The target was Methyltransferase-like 26 from Rhabditida.

Target sequence: MLCAPAAERNKQPILEILKQYIDNEPRTMLEIASGSGQHVCHFAPHFPNVLFQPSDMDDSNVKSINLYIDHSKLCNVKQALTIDVRKDISSWNLPNEFQLGHIDYLLSINMIHISSDAAVNALFNSAGSLLSTKHGLLITYGPYAVNGQISPQSNIDFHRSLRSTDPEWGLRDISILKEKAGANGLYMQKVHDMPANNKMIIFGRQSVS

Starting minibinder sequence: MKIRFSDDELKRAMEKVFSDLEEMGVDPDSDEAKLVALDLIDELGKEYGFTDEELLFFIKLYFN

Backbone model:
Amino acid sequence: MLCAPAAERNKQPILEILKQYIDNEPRTMLEIASGSGQHVCHFAPHFPNVLFQPSDMDDSNVKSINLYIDHSKLCNVKQALTIDVRKDISSWNLPNEFQLGHIDYLLSINMIHISSDAAVNALFNSAGSLLSTKHGLLITYGPYAVNGQISPQSNIDFHRSLRSTDPEWGLRDISILKEKAGANGLYMQKVHDMPANNKMIIFGRQSVS
Amino acid sequence: MKIRFSDDELKRAMEKVFSDLEEMGVDPDSDEAKLVALDLIDELGKEYGFTDEELLFFIKLYFN
Repeated sequence: MLCAPAAERNKQPILEILKQYIDNEPRTMLEIASGSGQHVCHFAPHFPNVLFQPSDMDDSNVKSINLYIDHSKLCNVKQALTIDVRKDISSWNLPNEFQLGHIDYLLSINMIHISSDAAVNALFNSAGSLLSTKHGLLITYGPYAVNGQISPQSNIDFHRSLRSTDPEWGLRDISILKEKAGANGLYMQKVHDMPANNKMIIFGRQSVS
Repeated sequence: MKIRFSDDELKRAMEKVFSDLEEMGVDPDSDEAKLVALDLIDELGKEYGFTDEELLFFIKLYFN
């Protein structure tokens, strides 16, 4: 089983925000870029009425996720899917509980700043197709730019180092993500400030002013 | 020769980055650690002969 240090630090703060949005109704959550599996296995015991579908594009991560599920003996987490968001949704092999237009929650943690522009666009386009038009939520977590500016200096430095590692990586502006969401019938409802100068962004189907 | 990824090798690599941060006096939970960790991961990749794909995979995993 793989251990991501960032996931160990952020899993509890993320859980506290999720508790504000996830109700006690039978619900589904698809996770994109689940990484090691630490998040889904931390969240699942707290939301017994949510069926979780983890996924990652890397086979080593898919293997790690499944090992975490098996060791935790979780009954509300499905085995991980191999998903590359840039590919057609029909290739994702989504189970019957995760039909187009009927998914309640789509979650992506620390993906957007370590992704190509194509993958970010595909995340938002997929959210538009997958999420319930009544109460679907897209939930994202990571560091972001705001109104063309990155702050504090540690985030500026991180952004530059990410871009030197891969020229398509970097902190994305929440105003740009708001536009991508809007093109897919999703509206930025809340931006939560998180530890380590990160944010958790909630996109829902009801427009706000 | 390139190093093949095993779960144990990845775990040891993560622990080495964490240990190196602590040895440098950098709090692994701090924002400063993000930058230092990227540099340490790059150095580790060179030492272990990571391919570019392996390096990017490790970075994505580390910052999950």

All structures and binding outcomes here were computed, and none was checked by experiment.

## Design 1: F18I, L35V, F57I, F63R

With F18I, L35V, F57I and F63R together, the binder was predicted to be looser than the start, which remained the working design. Originally, binder F18 lay against target P5, L35 against target D157 and F158, F57 against target D58, S60 and N61, and F63 against target F158. The variant could not be placed reliably, so lost hydrophobic packing was only a plausible cause.

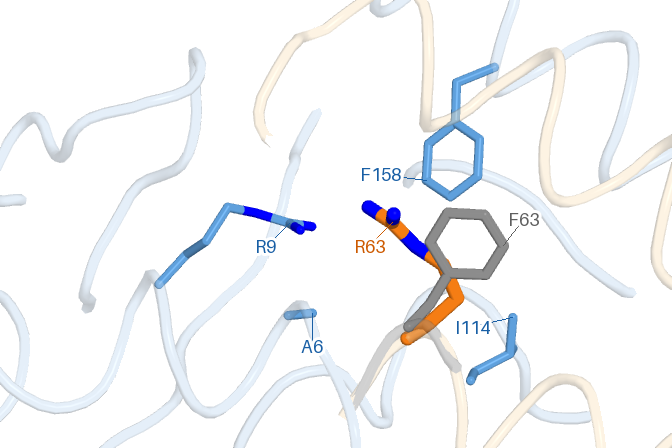
F63R near target A6, R9, I114 and F158, with the old side chain gray, the new one orange and target residues blue. Dashes in these pictures mark polar contacts in a single prediction; the discussion ignores those that don't recur across predictions.

## Design 2: D7S, F18V, P28Y, I59F

When introduced together, D7S, F18V, P28Y and I59F severely impaired predicted binding. The original residues had met target L2, P5, R9 and W169, respectively, with binder P28 using a backbone hydrogen bond. No dependable model of the complex emerged, and no single swap could be blamed.

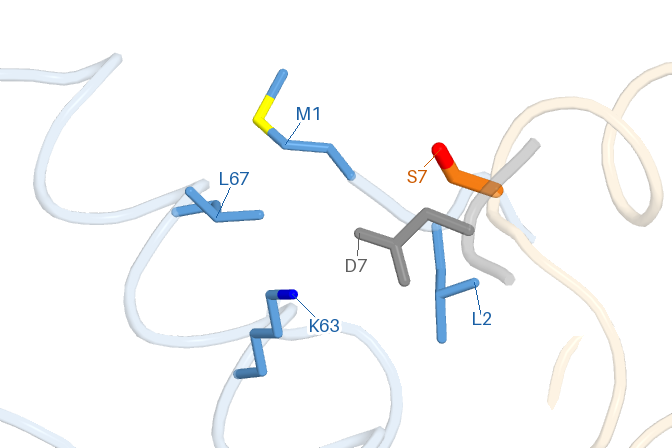
D7S with target M1, L2, K63 and L67.

## Design 3: L35F

Relative to the working design, L35F was predicted to favor complex formation, and it was kept. In the binder's second helix, the ring retained leucine's contacts with target D157 and F158 and also reached S154. Binder D39 and D42 gained hydrogen bonds to target S161 and T165, and binder L38 met target L162. Better seating of this helix may have outweighed contacts lost elsewhere.

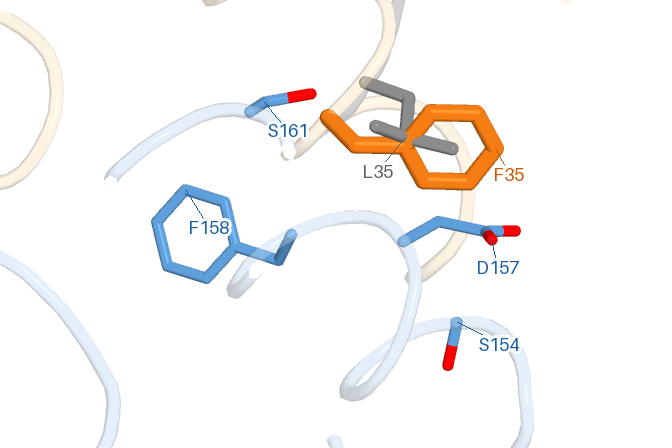
L35F with target S154, D157, F158 and S161.

## Design 4: L38Q

The L38Q variant was a worse predicted binder than the working design. Leucine, also in the second helix, had nestled against target F158, S161 and L162. Glutamine kept S161 and hydrogen-bonded to target T165, but let go of the hydrophobic pair. The polar bond apparently did not repay that loss.

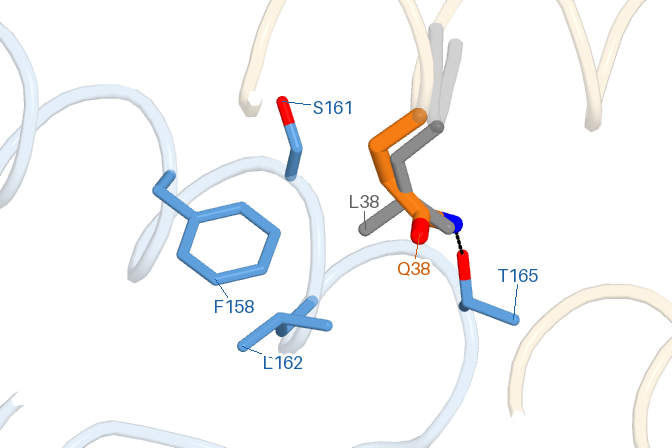
L38Q with target F158, S161, L162 and T165.

## Design 5: L38F

The modelled L38F complex held together less tightly than the working design's. Phenylalanine kept leucine's partners and added target T165, but binder F35 lost target F158, and binder D39 lost its bond to target S161. The larger ring may have disturbed its neighbors on the helix.

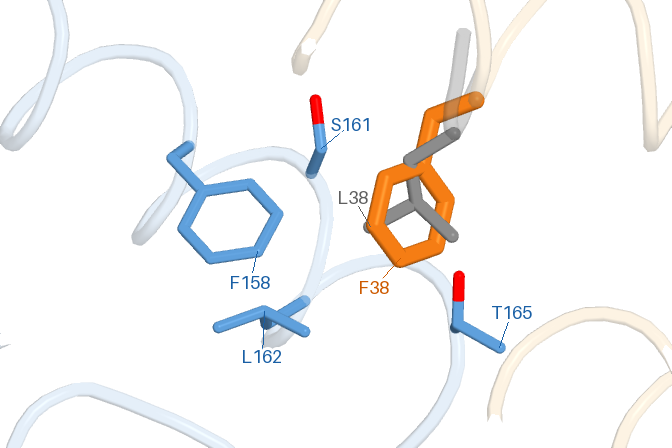
L38F with target F158, S161, L162 and T165.

## Design 6: D31L

D31L brought a large loss in predicted affinity. At the start of the second helix, aspartate had touched target A196 and hydrogen-bonded to target N197. Leucine's branched, nonpolar side chain may have fitted this spot poorly, though the binder's placement was too uncertain to tell.

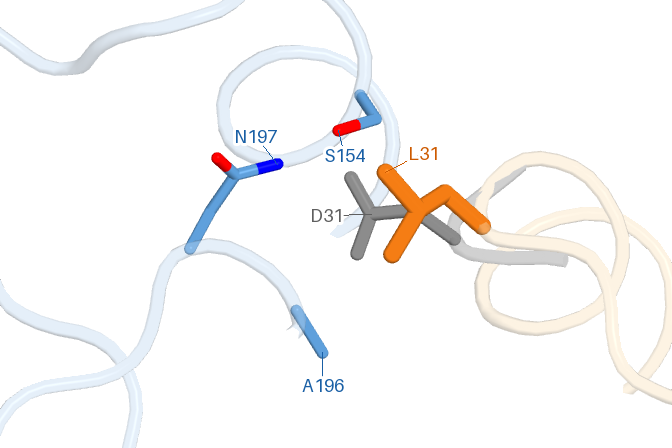
D31L with target S154, A196 and N197.

## Design 7: I3H, K34Q, D39T, N64F

Combining I3H, K34Q, D39T and N64F gave a binder expected to be looser than the working design. Binder H3 gained a hydrogen bond to target S60, and F64 found target A7, A33 and G35. However, hydrogen bonds disappeared from binder position 34 to target N155 and A196, from 39 to target S161, and from the backbone of 64 to target N10 and N110. Any of those losses could have mattered.

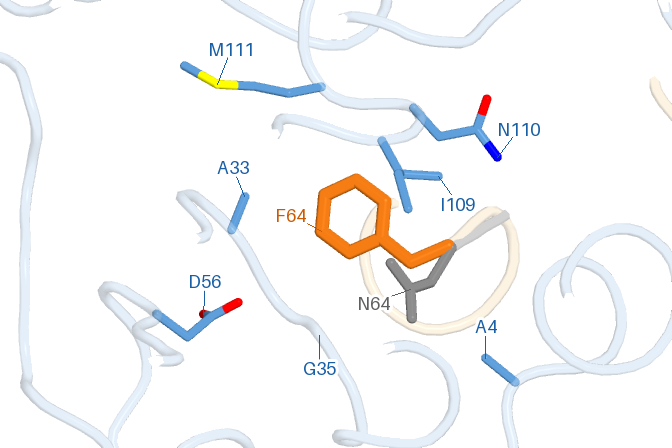
N64F with target A4, A33, G35, D56, I109, N110 and M111.

## Design 8: M1F

Introduced at the binder's N-terminus, M1F impaired modelled binding. Methionine had only grazed target D58 and D59, whereas phenylalanine rested on target M57. Binder F57 gained target N61 while binder N64 lost target A4, an exchange that did not clearly explain the decline.

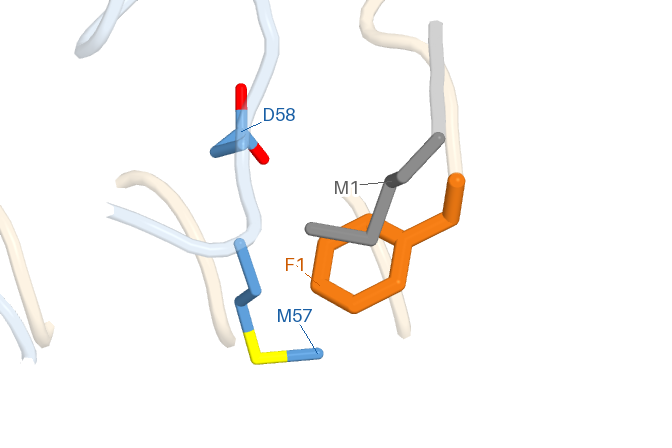
M1F with target M57 and D58.

## Design 9: D7E

Relative to the working design, D7E left predicted complex formation about the same and was not kept. In the first helix, the longer glutamate turned a glancing contact with target M1 and L2 into packing and hydrogen bonds to their backbone. Bonds to a potentially mobile chain end may have been worth little.

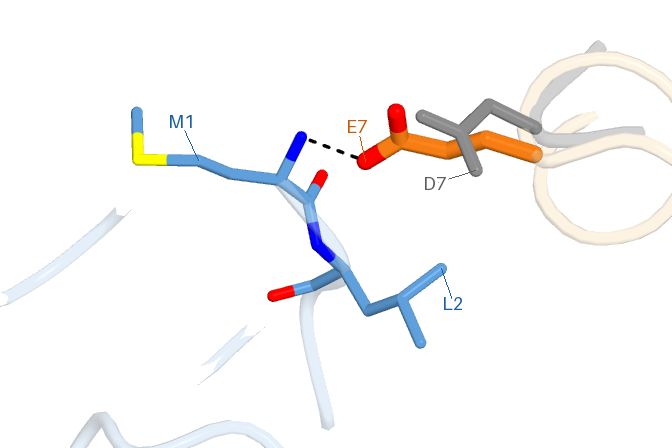
D7E with target M1 and L2.

## Design 10: D31T

The D31T variant was computed to be a worse binder than the working design. Threonine preserved the hydrogen bond to target N197 but leaned on target S154 instead of A196, and binder D42 lost its bond to target T165. Bonding to N197 was apparently not sufficient.

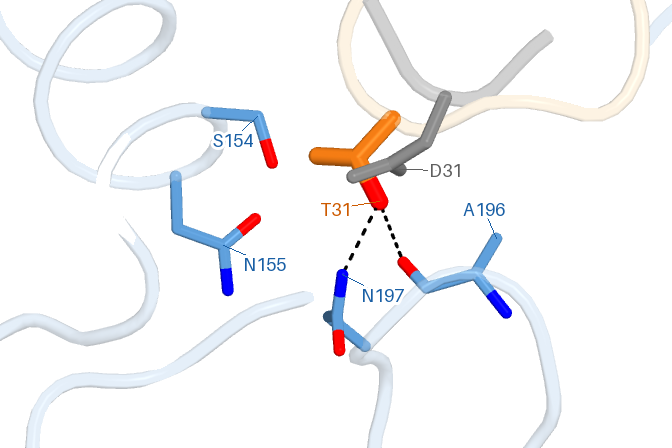
D31T with target S154, N155, A196 and N197.

## Design 11: I3H, D29Q, L38H, N64Q

The complex carrying I3H, D29Q, L38H and N64Q was predicted to be less tight than the working design's. Binder H3, H38 and Q64 all made new hydrogen bonds, but neutral Q29 gave up the salt bridge to target R9, and binder positions 35 and 38 both lost target F158. These losses plausibly outweighed the gains, although the swaps' effects could not be separated.

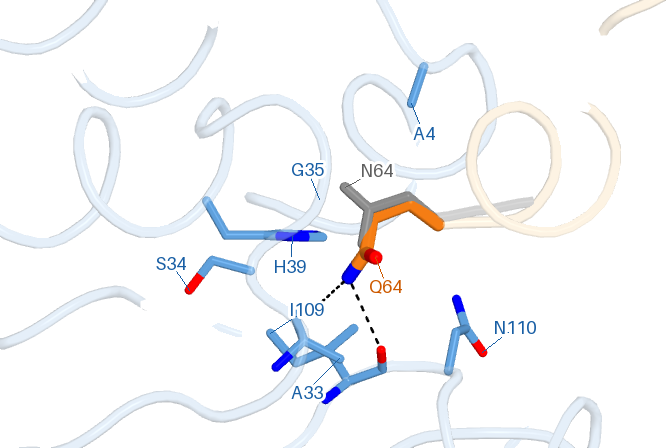
N64Q with target A4, A33, S34, G35, H39, I109 and N110.

## Design 12: K60G

K60G caused a steep drop in predicted affinity. Lysine in the third helix had lain against target I114, and the variant yielded no trustworthy bound structure. Glycine has no side chain to pack and tends to destabilize helices, so either effect could have contributed.

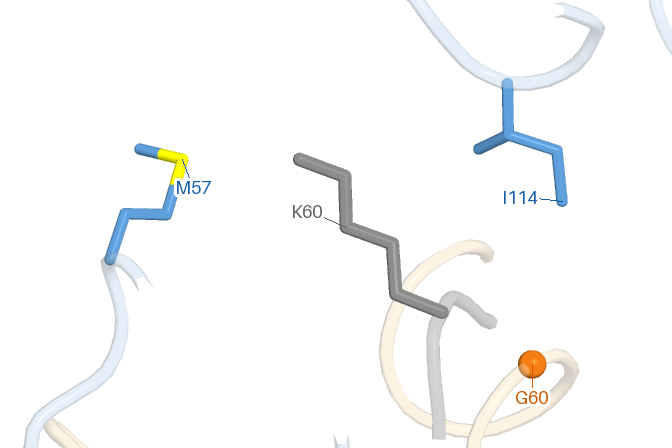
K60G laid onto the earlier design's pose, with target M57 and I114.

## Design 13: F35A

With F35A, the binder was predicted to be far tighter, and it became the working design. Alanine kept target D157, gave up target S154 and F158, and made a backbone hydrogen bond to target S161. Since both phenylalanine and alanine outranked leucine, size alone was no explanation. Both swaps brought new bonding between this helix and S161, so its seating may have mattered most, with alanine perhaps allowing a closer approach.

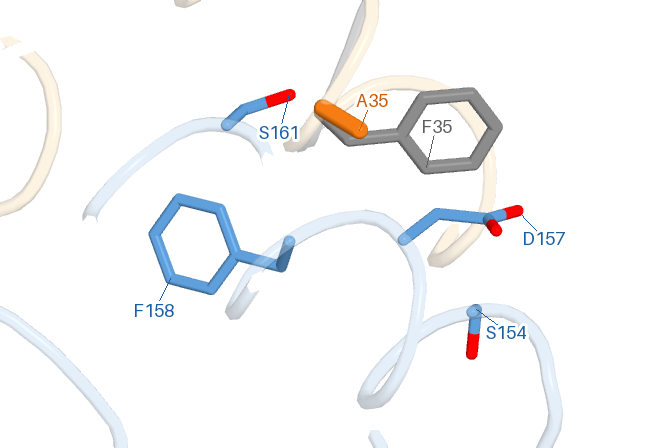
F35A with target S154, D157, F158 and S161.

## Design 14: K11N, D31P, D42K, L56K

When introduced together, K11N, D31P, D42K and L56K improved predicted binding, and all four were carried forward. Binder N11 hydrogen-bonded to the backbone of target M1 and C3, where lysine had made no lasting contact. Binder P31 kept target A196 without the N197 bond, and proline often suits a helix's first turn. Binder K42 bonded to target S164 as well as T165, while K56 added a salt bridge to target D166. No swap could be credited alone.

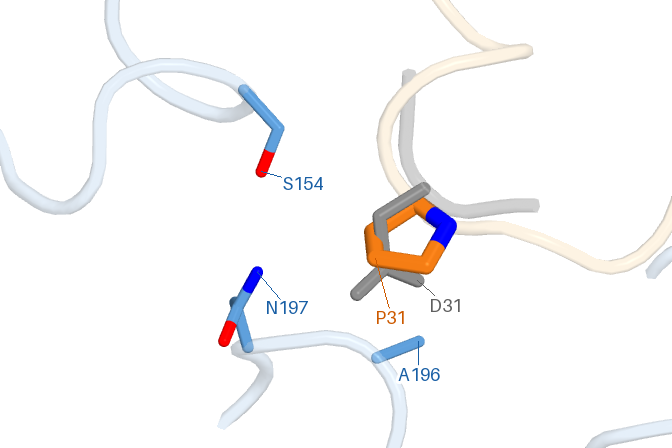
D31P with target S154, A196 and N197.

## Design 15: K56R

Relative to the new working design, K56R left modelled complex formation essentially unaffected, so lysine stayed. From the third helix, arginine reproduced both the salt bridge to target D166 and the packing against target W169, as suited another long, positive side chain.

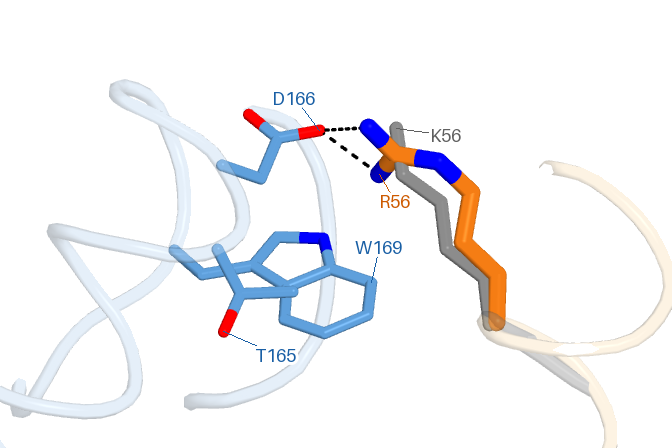
K56R with target T165, D166 and W169.

## Design 16: K56L

The K56L variant was about as good a predicted binder as the working design and was not adopted. Restoring leucine removed the salt bridge to target D166 but preserved contact with target W169. The bridge therefore seemed dispensable, and L56K was unlikely to have driven the gain in design 14.

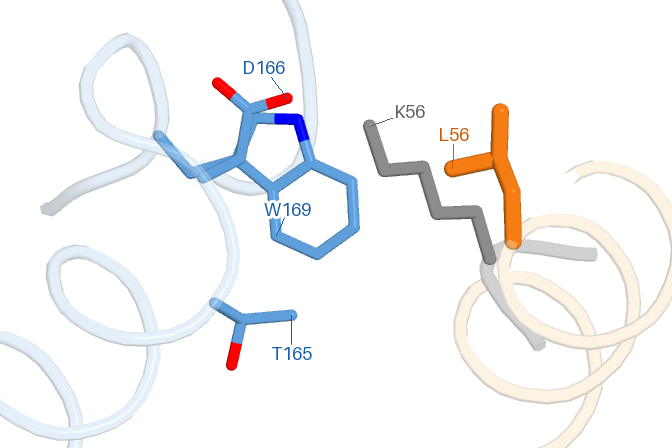
K56L with target T165, D166 and W169.

## Design 17: K42R

The K42R complex was computed to be about as tight as the working design's, and lysine was retained. From the second helix, arginine kept a hydrogen bond to target T165 and exchanged target S164 for S161. This hydroxyl-rich stretch appeared to accept either donor.

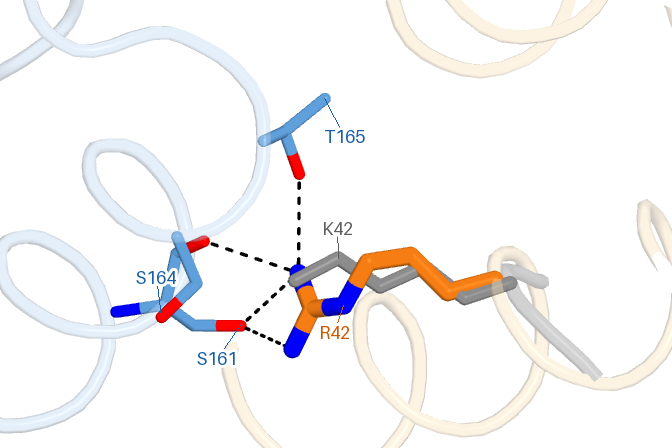
K42R with target S161, S164 and T165.

## Design 18: K34W

K34W left predicted affinity roughly level, and the working design stood. Tryptophan lost lysine's hydrogen bonds to target A196 and N198 but lay against target F158 and A196, while binder F18 regained target P5. Added packing may have offset the missing bonds.

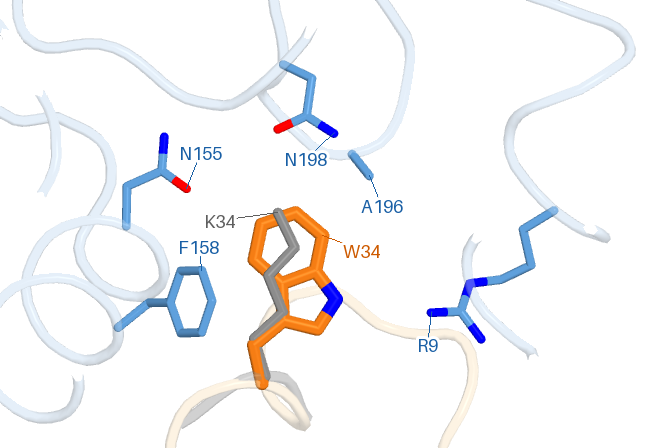
K34W with target R9, N155, F158, A196 and N198.

## What the predictions favored

Design 14 was the overall best, with predicted binding far better than the start's. It carried K11N, D31P, L35A, D42K and L56K.

Final sequence: MKIRFSDDELNRAMEKVFSDLEEMGVDPDSPEAKAVALDLIKELGKEYGFTDEELKFFIKLYFN

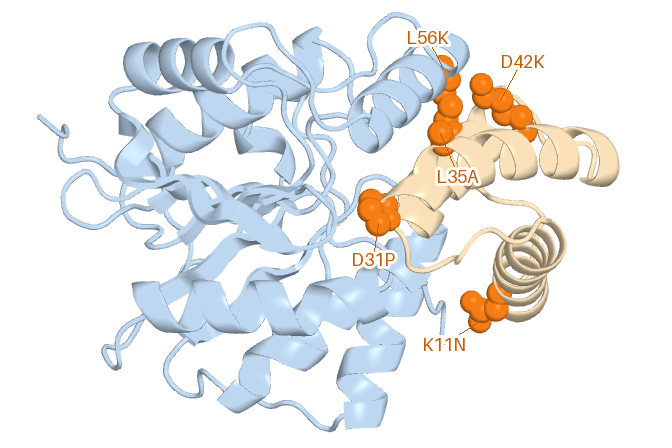
The whole final complex, with the target pale blue, the binder pale orange and side chains that differ from the start as orange spheres.

The clearest predicted preferences lay along the binder's second helix. Alanine did best at 35, and leucine at 38, against target S161 and L162, beat both a polar and an aromatic replacement. Position 31, beside target A196, favored aspartate over threonine or leucine, with proline accepted as part of a combination. Binder D39 and a lysine or arginine at 42 supplied hydrogen bonds to the target's S161 to T165 stretch, while either lysine or tryptophan at 34 covered target F158.

Elsewhere, the favored binders kept K60 and a side chain at 56 able to pack against target W169, charged or not. The best also had D29 paired with target R9, N11 bonded to the target's N-terminal backbone, aromatic packing from F57 and F63, and backbone bonds from N64 to target N10 and N110, although these positions were only varied in groups.

The predictions argued against glycine at binder position 60, leucine at 31, phenylalanine at 1, and trading hydrophobic packing at 38 for hydrogen bonds. Extra contacts alone were a poor guide, since the largest predicted gain came from making a side chain smaller.